User: The target is a YraN family protein from Sessilibacter corallicola.

Target sequence: MIDGKSAEAYALDYLCTQKLVFVEKNYRCRGGEIDLIMLDDSDLVFIEVKFRSYSGYGTAAEMVSVAKQRKIIHATQVFLANHTKYANFNCRFDVFAIEGKQKETMNVSWIKNAFLS

Starting minibinder: SEREALRKRRAQTKRQVALFRKMLERLREWREGAGGEERREIEEQIEAIRAQIESLERALEESEEELRQ

Predicted complex (target, then binder):
């Protein structure tokens, strides 16, 4: 059975097989958090990991509420202010959606540029 | 060359400013539908991002002068 913590580990492993480079996980600041931060070539990618046992997926906006998007935006601004080596990187926001109960039967949807594109 | 590196860094900075301006646009839209404490939090976010844009734009102005030399 996969849970939220296992879902983030699965997403990280999956994205590494897609040639993305790990930067940070579970970044937290006052008022916000980001599940995964990775590099895709010259893009700094901020990733929200979603896990559901069953259900169809809607648009990226339907999967990440306005309140959550605002918190992600805040955490992104704080991250960039505290990590000046990334100050001039292109940034994007992705959603990594996992549906299913077991690893062999899970469906993965990696939605690039899910919001603010 | 040093000038090419500077131009590349300027282009990257311009893209960062564009991202922050999209964030402002979205936050301003959300502010219209918010009240009370949520609205105050959004206004604080807007101000912080505006300050960051101003810093990046100053860096662009300084580097523009370097290109002229």
């Amino acid at each position: 059975m996969i849970d939220g913590k296992s879902a983030e580990a699965y997403a990280l492993d999956y994205l590494c097989t897609q040639k993305l480079v790990f930067v940070e996980k579970n970044y937290r600041c006052r008022g916000g958090e980001i599940d995964l931060i990775m590099l895709d070539d010259s893009d700094l990618v901020f990733i929200e990991v979603k896990f559901r046992s069953y259900s169809g997926y809607g648009t990226a906006a339907e999967m990440v509420s306005v309140a959550k998007q605002r918190k992600i935006i805040h955490a992104t601004q704080v991250f960039l202010a505290n990590h000046t080596k990334y100050a001039n990187f292109n940034c994007r926001f992705d959603v990594f959606a996992i549906e299913g109960k077991q690893k062999e039967t899970m469906n993965v949807s990696w939605i690039k540029n899910a919001f603010l594109s | 060359s040093e000038r090419e590196a500077l131009r590349k860094r300027r282009a990257q900075t311009k893209r960062q400013v564009a991202l922050f301006r999209k964030m402002l646009e979205r936050l301003r839209e959300w502010r219209e539908g918010a009240g009370g404490e949520e609205r105050r939090e959004i206004e604080e976010q807007i101000e912080a991002i505006r300050a960051q844009i101003e810093s990046l734009e100053r860096a662009l102005e300084e580097s523009e002068e370097e290109l002229r030399q």

Reply: All structures and changes in binding described here come from computation, and none from measurement.

User: Weaker or stronger: the binder with Gln16 to Ile, Met23 to Leu and Gln45 to Asn?

Reply: Much weaker, by prediction, so the starting design remains the template. Gln16, on the binder's first helix, hydrogen bonds to the target's backbone at Ala87 and Phe89, which an isoleucine side chain cannot do. Nearby Met23 lies against the target's Ile73, Thr76, Phe93 and Leu116, and Gln45, on the second helix, hydrogen bonds to its Arg70. The candidate has no reliable placement, and the blame cannot be divided.

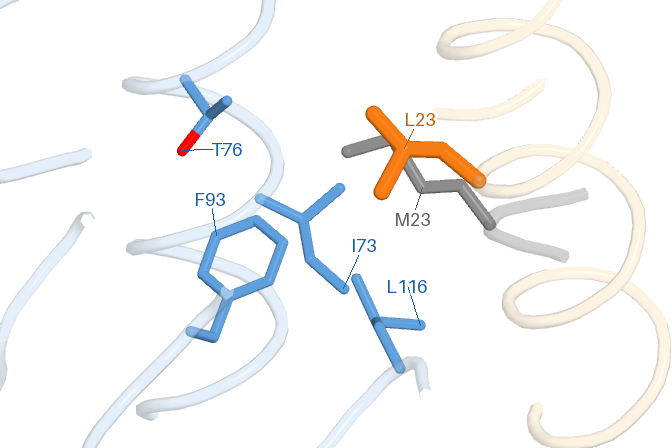
Binder Met23 to Leu beside target Ile73, Thr76, Phe93 and Leu116, with the old side chain gray, the new one orange and target residues blue. These views use one predicted model apiece and draw its polar contacts as dashes; only those that persist from model to model count as bonds in the text.

User: Suppose Thr13 to Leu is introduced. What happens to binding?

Reply: Predicted binding decreases, and the template stays. Thr13 hydrogen bonds to Asn88 in a target loop, whereas leucine has no hydroxyl and finds no lasting contact. The bond from binder Arg26 to target Gln69 also disappears, so the cost may extend along the helix.

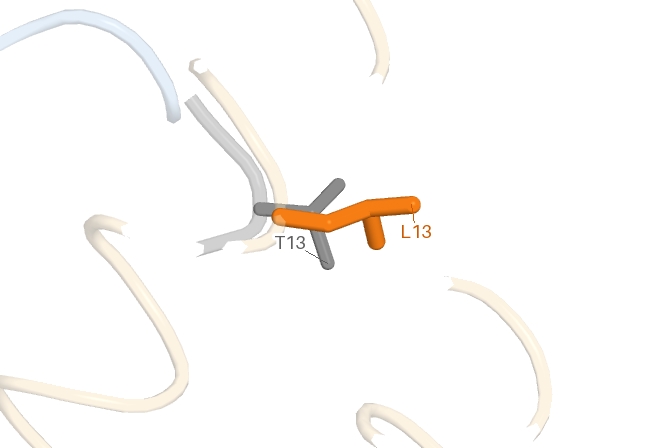
Binder Thr13 to Leu, with the old binder overlaid on the new pose and no target residue near enough to draw.

User: Are Arg9 to Ser, Leu19 to Phe and Trp30 to Phe together neutral for binding?

Reply: No, they are predicted to be beneficial, and this candidate becomes the template. Leu19 reaches only the target's Cys91, while the larger Phe19 also covers Thr76, Leu80, Phe93 and Leu116, a mostly hydrophobic patch suited to an aromatic ring. Phe30 keeps the tryptophan's contacts with target Val66, Gln69 and Arg70 but loses Ile73. Position 9 only grazes target Asn88 either way. Phe19 is the likeliest contributor, though it is not tested alone.

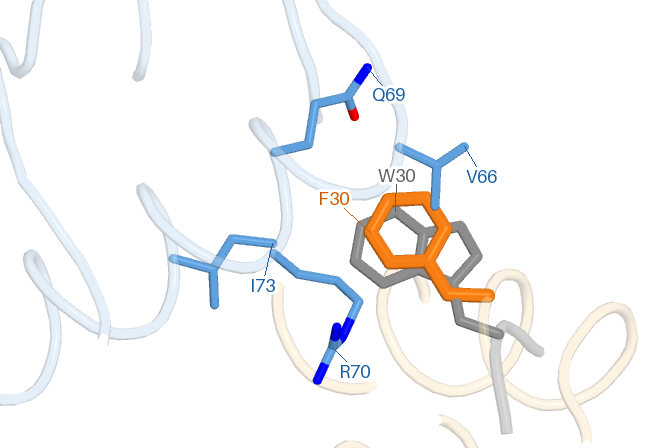
Binder Trp30 to Phe with target Val66, Gln69, Arg70 and Ile73.

User: Is the interaction likely to be reinforced by Glu38 to Phe?

Reply: No, it is likely to be badly undermined, so the template is unchanged. Glu38, on the second helix, only brushes the target's Arg70, yet with phenylalanine the model cannot settle on a complex. A negative charge near that arginine may matter more than so light a contact suggests.

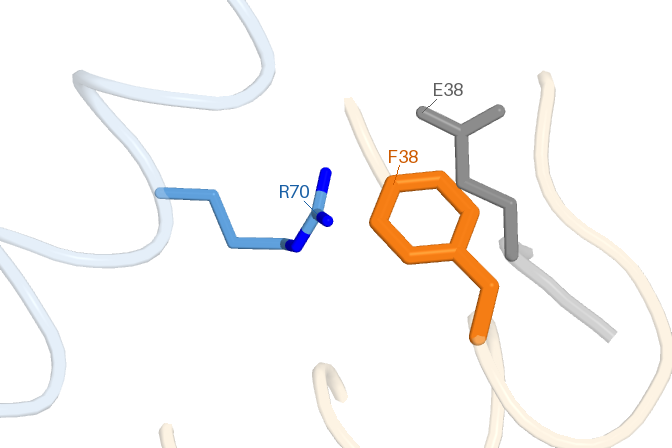
Binder Glu38 to Phe near target Arg70.

User: Weaker or stronger: the binder with Gln12 to Asn, Met23 to Lys, Phe30 to Tyr and Gln45 to Phe?

Reply: Far weaker in the prediction, with no dependable pose, and none is kept. In the template, Gln12 touches the target's Asn88, Met23 its Ile73 and Phe30 its Val66, Gln69 and Arg70, while Gln45 hydrogen bonds to Arg70. Lysine would bring a charge into hydrophobic surroundings and Phe45 cannot make those bonds, but either explanation is an inference.

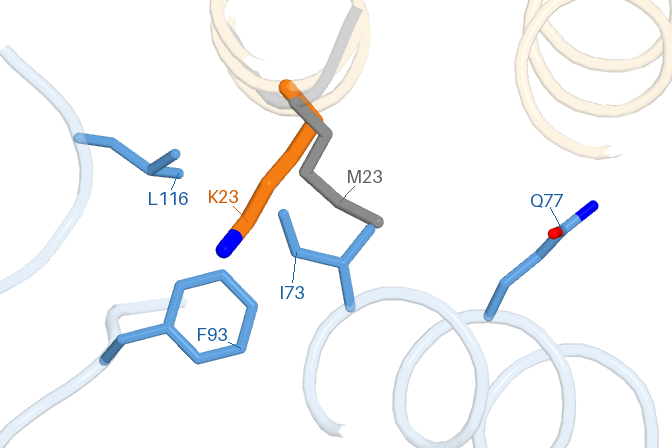
Binder Met23 to Lys, overlaid on the template's pose, with target Ile73, Gln77, Phe93 and Leu116.

User: What happens to binding with Gln16 to Glu, Lys22 to Ser and Met23 to Leu?

Reply: Computed binding decreases sharply, and the template stands. Gln16 hydrogen bonds to the backbone of target Ala87, and glutamate lacks its amide donor. Serine is probably too short to reach target Leu116 as Lys22 does, and branched leucine may fit against target Ile73 less well than flexible methionine. Without a credible pose, these remain possibilities.

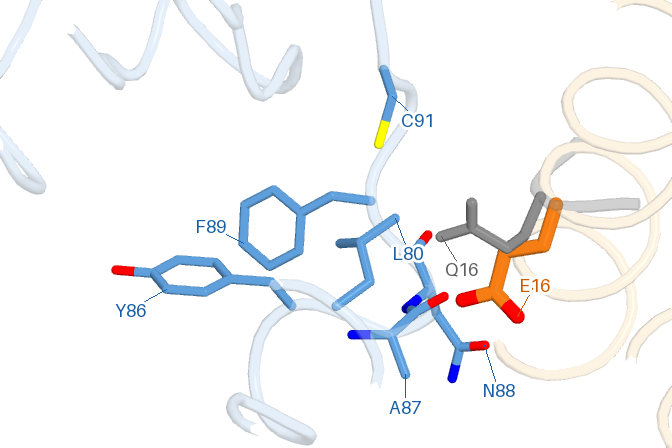
Binder Gln16 to Glu, overlaid on the template's pose, with target Leu80, Tyr86, Ala87, Asn88, Phe89 and Cys91.

User: Is Glu38 to Arg a neutral change as far as binding goes?

Reply: No, it is predicted to be detrimental and is not carried forward. It puts a positive charge close to the target's Arg70, and binder Arg26 loses its hydrogen bond to the backbone of target Phe115. Charge cannot be the whole story, since uncharged phenylalanine fares worse here.

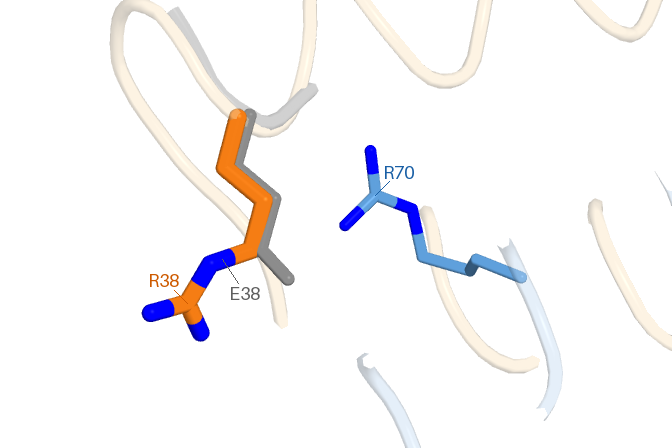
Binder Glu38 to Arg near target Arg70.

User: Are Arg15 to Leu, Lys22 to Arg, Gln45 to Tyr and Gln52 to His likely to reinforce the interaction?

Reply: Yes, it is likely reinforced, making this the template. Tyr45 gives up glutamine's hydrogen bonds to lie against the target's Arg70 and His74. Where Gln52 has no stable contact, His52 hydrogen bonds to target Gln77 and touches Leu80 and Ala81. Leu15 trades a hydrogen bond with target Asn90 for packing, and Arg22 keeps the contact with target Leu116. Wider coverage by the second helix plausibly helps, but the credit belongs to the group.

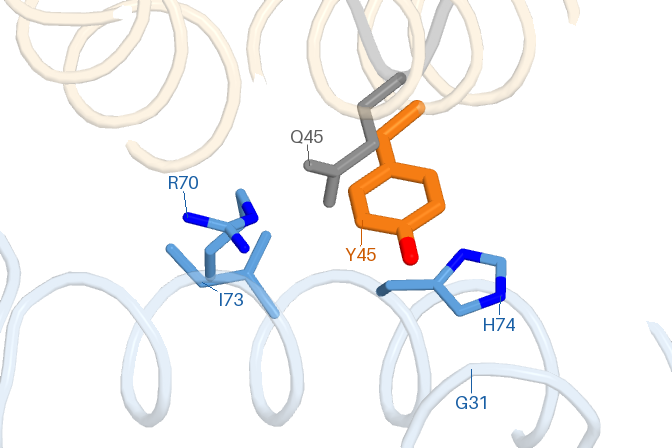
Binder Gln45 to Tyr with target Gly31, Arg70, Ile73 and His74.

User: Weaker or stronger: the binder with Arg22 to Thr, Arg26 to Lys, Glu38 to Thr and His52 to Trp?

Reply: Weaker, as modelled, so the template holds. Glu38 forms a salt bridge with the target's Arg70 in this template, and threonine loses it. Trp52 extends to target Ala87 but lacks the hydrogen bond to Gln77. Lys26 still bonds to the target's Phe115 backbone while losing Gln69, Ile73 and Leu116, and Thr22 still touches Leu116. The lost polar interactions may outweigh the added packing.

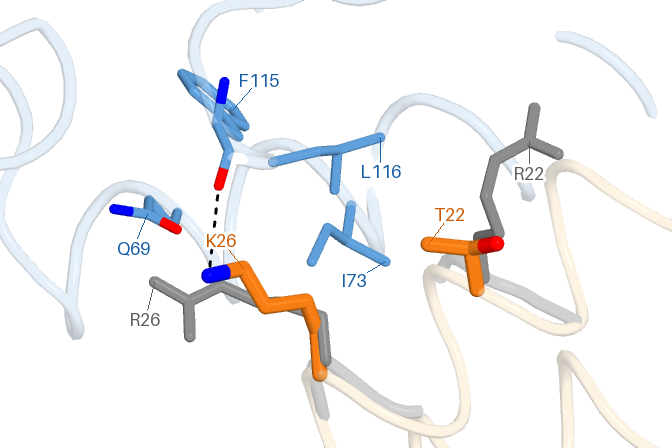
Binder Arg26 to Lys and Arg22 to Thr with target Gln69, Ile73, Phe115 and Leu116.

User: Suppose Arg26 to Met, Phe30 to Asn and Ala48 to Arg go in. What happens to binding?

Reply: Binding is expected to decrease greatly, and all are dropped. Methionine cannot reproduce Arg26's hydrogen bonds to the target's Gln69 and Phe115 backbone. Asparagine removes the ring lying on target Val66, Gln69 and Arg70, and Arg48 adds bulk where alanine just skims target Gln77. No trustworthy pose emerges to show which matters most.

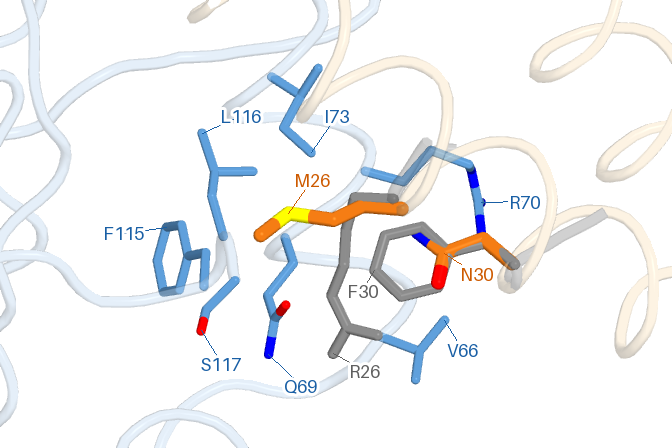
Binder Arg26 to Met and Phe30 to Asn, overlaid on the template's pose, with target Val66, Gln69, Arg70, Ile73, Phe115, Leu116 and Ser117.

User: Is Glu38 to Gln neutral for binding?

Reply: No, it is highly detrimental in the prediction, which leaves the binder's position uncertain. The template keeps Glu38. Glutamine is nearly the same shape but cannot form the salt bridge with target Arg70, which suggests that the negative charge itself is valuable.

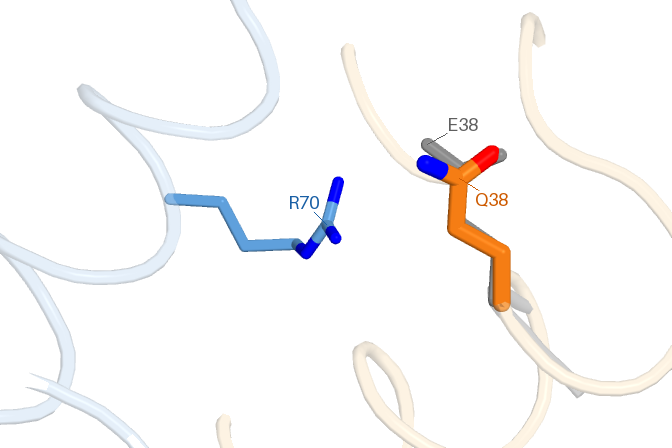
Binder Glu38 to Gln, overlaid on the template's pose, near target Arg70.

User: Is the interaction likely to be reinforced by Tyr45 to Ser?

Reply: No, it is likely to be severely undermined, and Tyr45 stays. Serine hydrogen bonds to the target's His74 but cannot cover it and Arg70 as the ring does. Binder Leu15, Met23 and Glu38 also lose packing contacts. A small polar side chain seems a poor substitute for that broad surface.

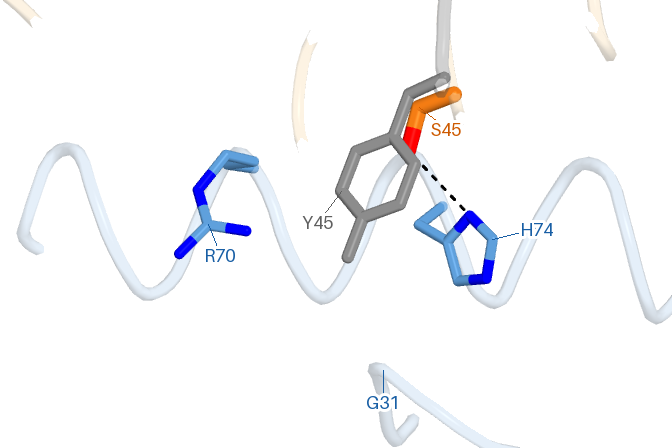
Binder Tyr45 to Ser with target Gly31, Arg70 and His74.

User: Weaker or stronger: the binder with Glu38 to Thr alone?

Reply: Much weaker by prediction, leaving the template as it is. The salt bridge to target Arg70 is gone, and the binder takes a different pose, with Thr38 against the target's Phe22. Glu38 may help to orient the binder, although the earlier candidate containing Thr38 suffers less, for reasons the contacts do not reveal.

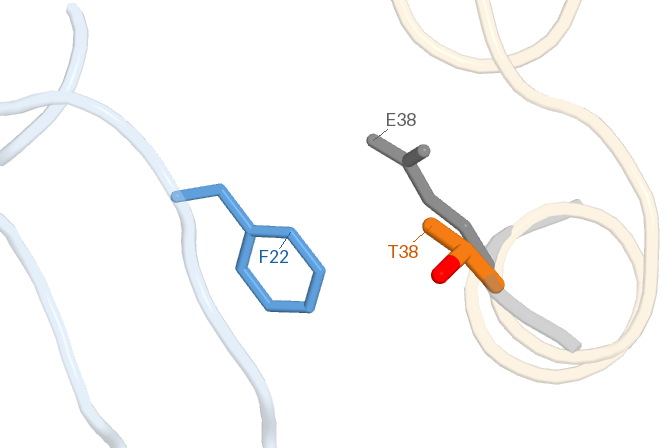
Binder Glu38 to Thr, with the old binder overlaid on the new pose, near target Phe22.

User: What happens to binding with Arg22 to Thr, Arg26 to Gly and His52 to Asn?

Reply: Modelled binding decreases steeply, with no convincing pose, so none is retained. Glycine removes the side chain that reaches the target's Gln69, Ile73, Phe115 and Leu116, and may also loosen the helix. Asn52 offers less surface to target Leu80 and Ala81 than histidine, and Thr22 shortens a neighbor of target Leu116. Their separate effects are unknown.

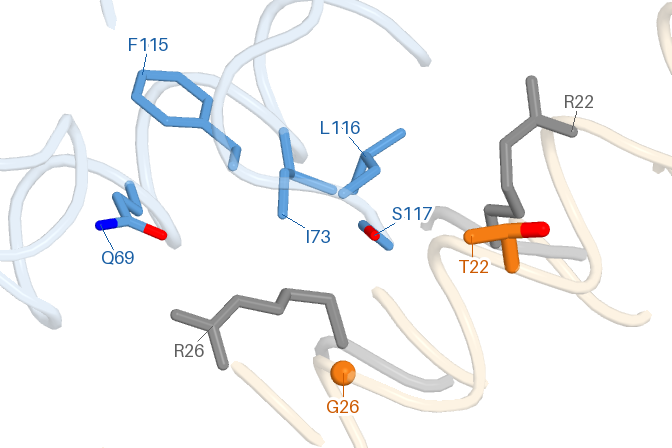
Binder Arg26 to Gly and Arg22 to Thr, overlaid on the template's pose, with target Gln69, Ile73, Phe115, Leu116 and Ser117.

User: Is Phe20 to Leu a neutral change for binding?

Reply: No, it is computed to be beneficial and enters the template. Phe20 rests on the target's Leu80, which leucine hardly reaches. However, binder Gln16 now contacts Leu80, and binder Met23 gains target Gln77. The smaller side chain may let its neighbors settle closer.

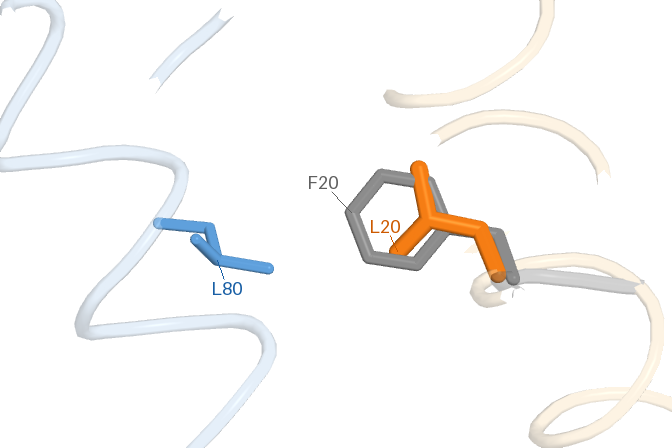
Binder Phe20 to Leu beside target Leu80.

User: Are Gln12 to Gly, Arg26 to Lys and Ser55 to Val likely to reinforce the interaction?

Reply: Yes, it is likely reinforced, and all are kept. Lys26 loses the hydrogen bond to target Gln69 but retains Ile73, Leu116 and the bond to the Phe115 backbone. Gly12 only skims the target loop where Gln12 rests on Asn88, and position 55 has no persistent contact before or after. These contacts do not explain the gain.

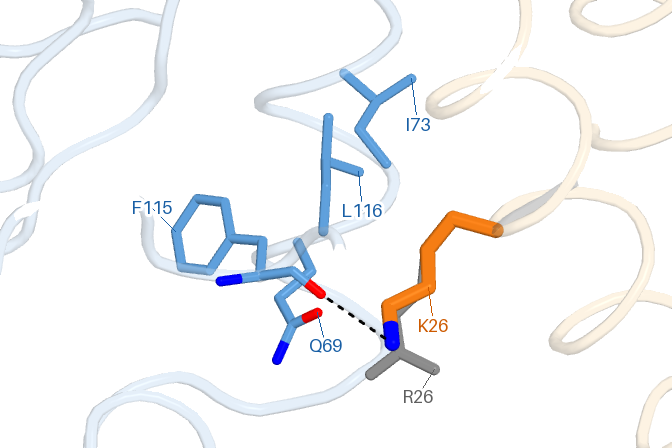
Binder Arg26 to Lys with target Gln69, Ile73, Phe115 and Leu116.

User: Which design is best overall, and what does this target want from a binder?

Reply: That last candidate is best, with a confidently modelled interface and far better predicted binding than the start.

Final sequence: SEREALRKSRAGTKLQVAFLRRMLEKLREFREGAGGEERREIEEYIEAIRAHIEVLERALEESEEELRQ

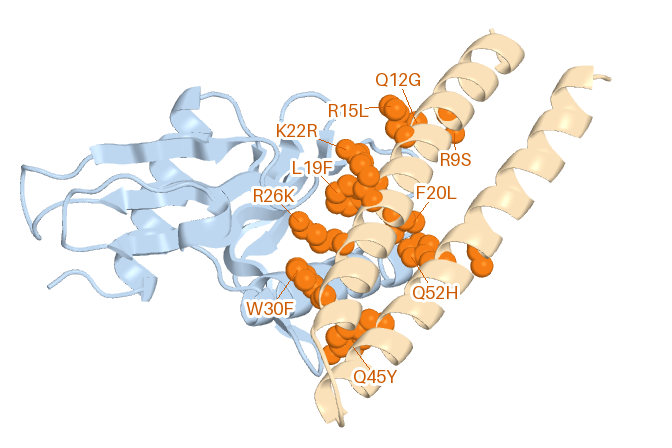
The final complex, with the target pale blue, the binder pale orange and side chains that differ from the start as orange spheres.

On the binder's first helix, the predictions favor hydrophobic Phe19 and Met23 over the target patch around Thr76, Phe93 and Leu116, with leucine rather than phenylalanine at 20. The better designs also have Gln16 and a long basic residue at 26 to hydrogen bond to the target's backbone, a ring at 30 near target Val66, and Thr13 rather than leucine.

On the second helix, they favor Glu38, which joins Glu41 in pairing with target Arg70, and Tyr45 across target Arg70 and His74. His52 adds a hydrogen bond to target Gln77, though it is only tested in combination.

The clearest things to avoid are losing the negative charge at 38 and shrinking Tyr45 to serine. Candidates that replace Gln16 or Met23, or remove the basic side chain at 26, also fare very poorly in the predictions, but always alongside other replacements.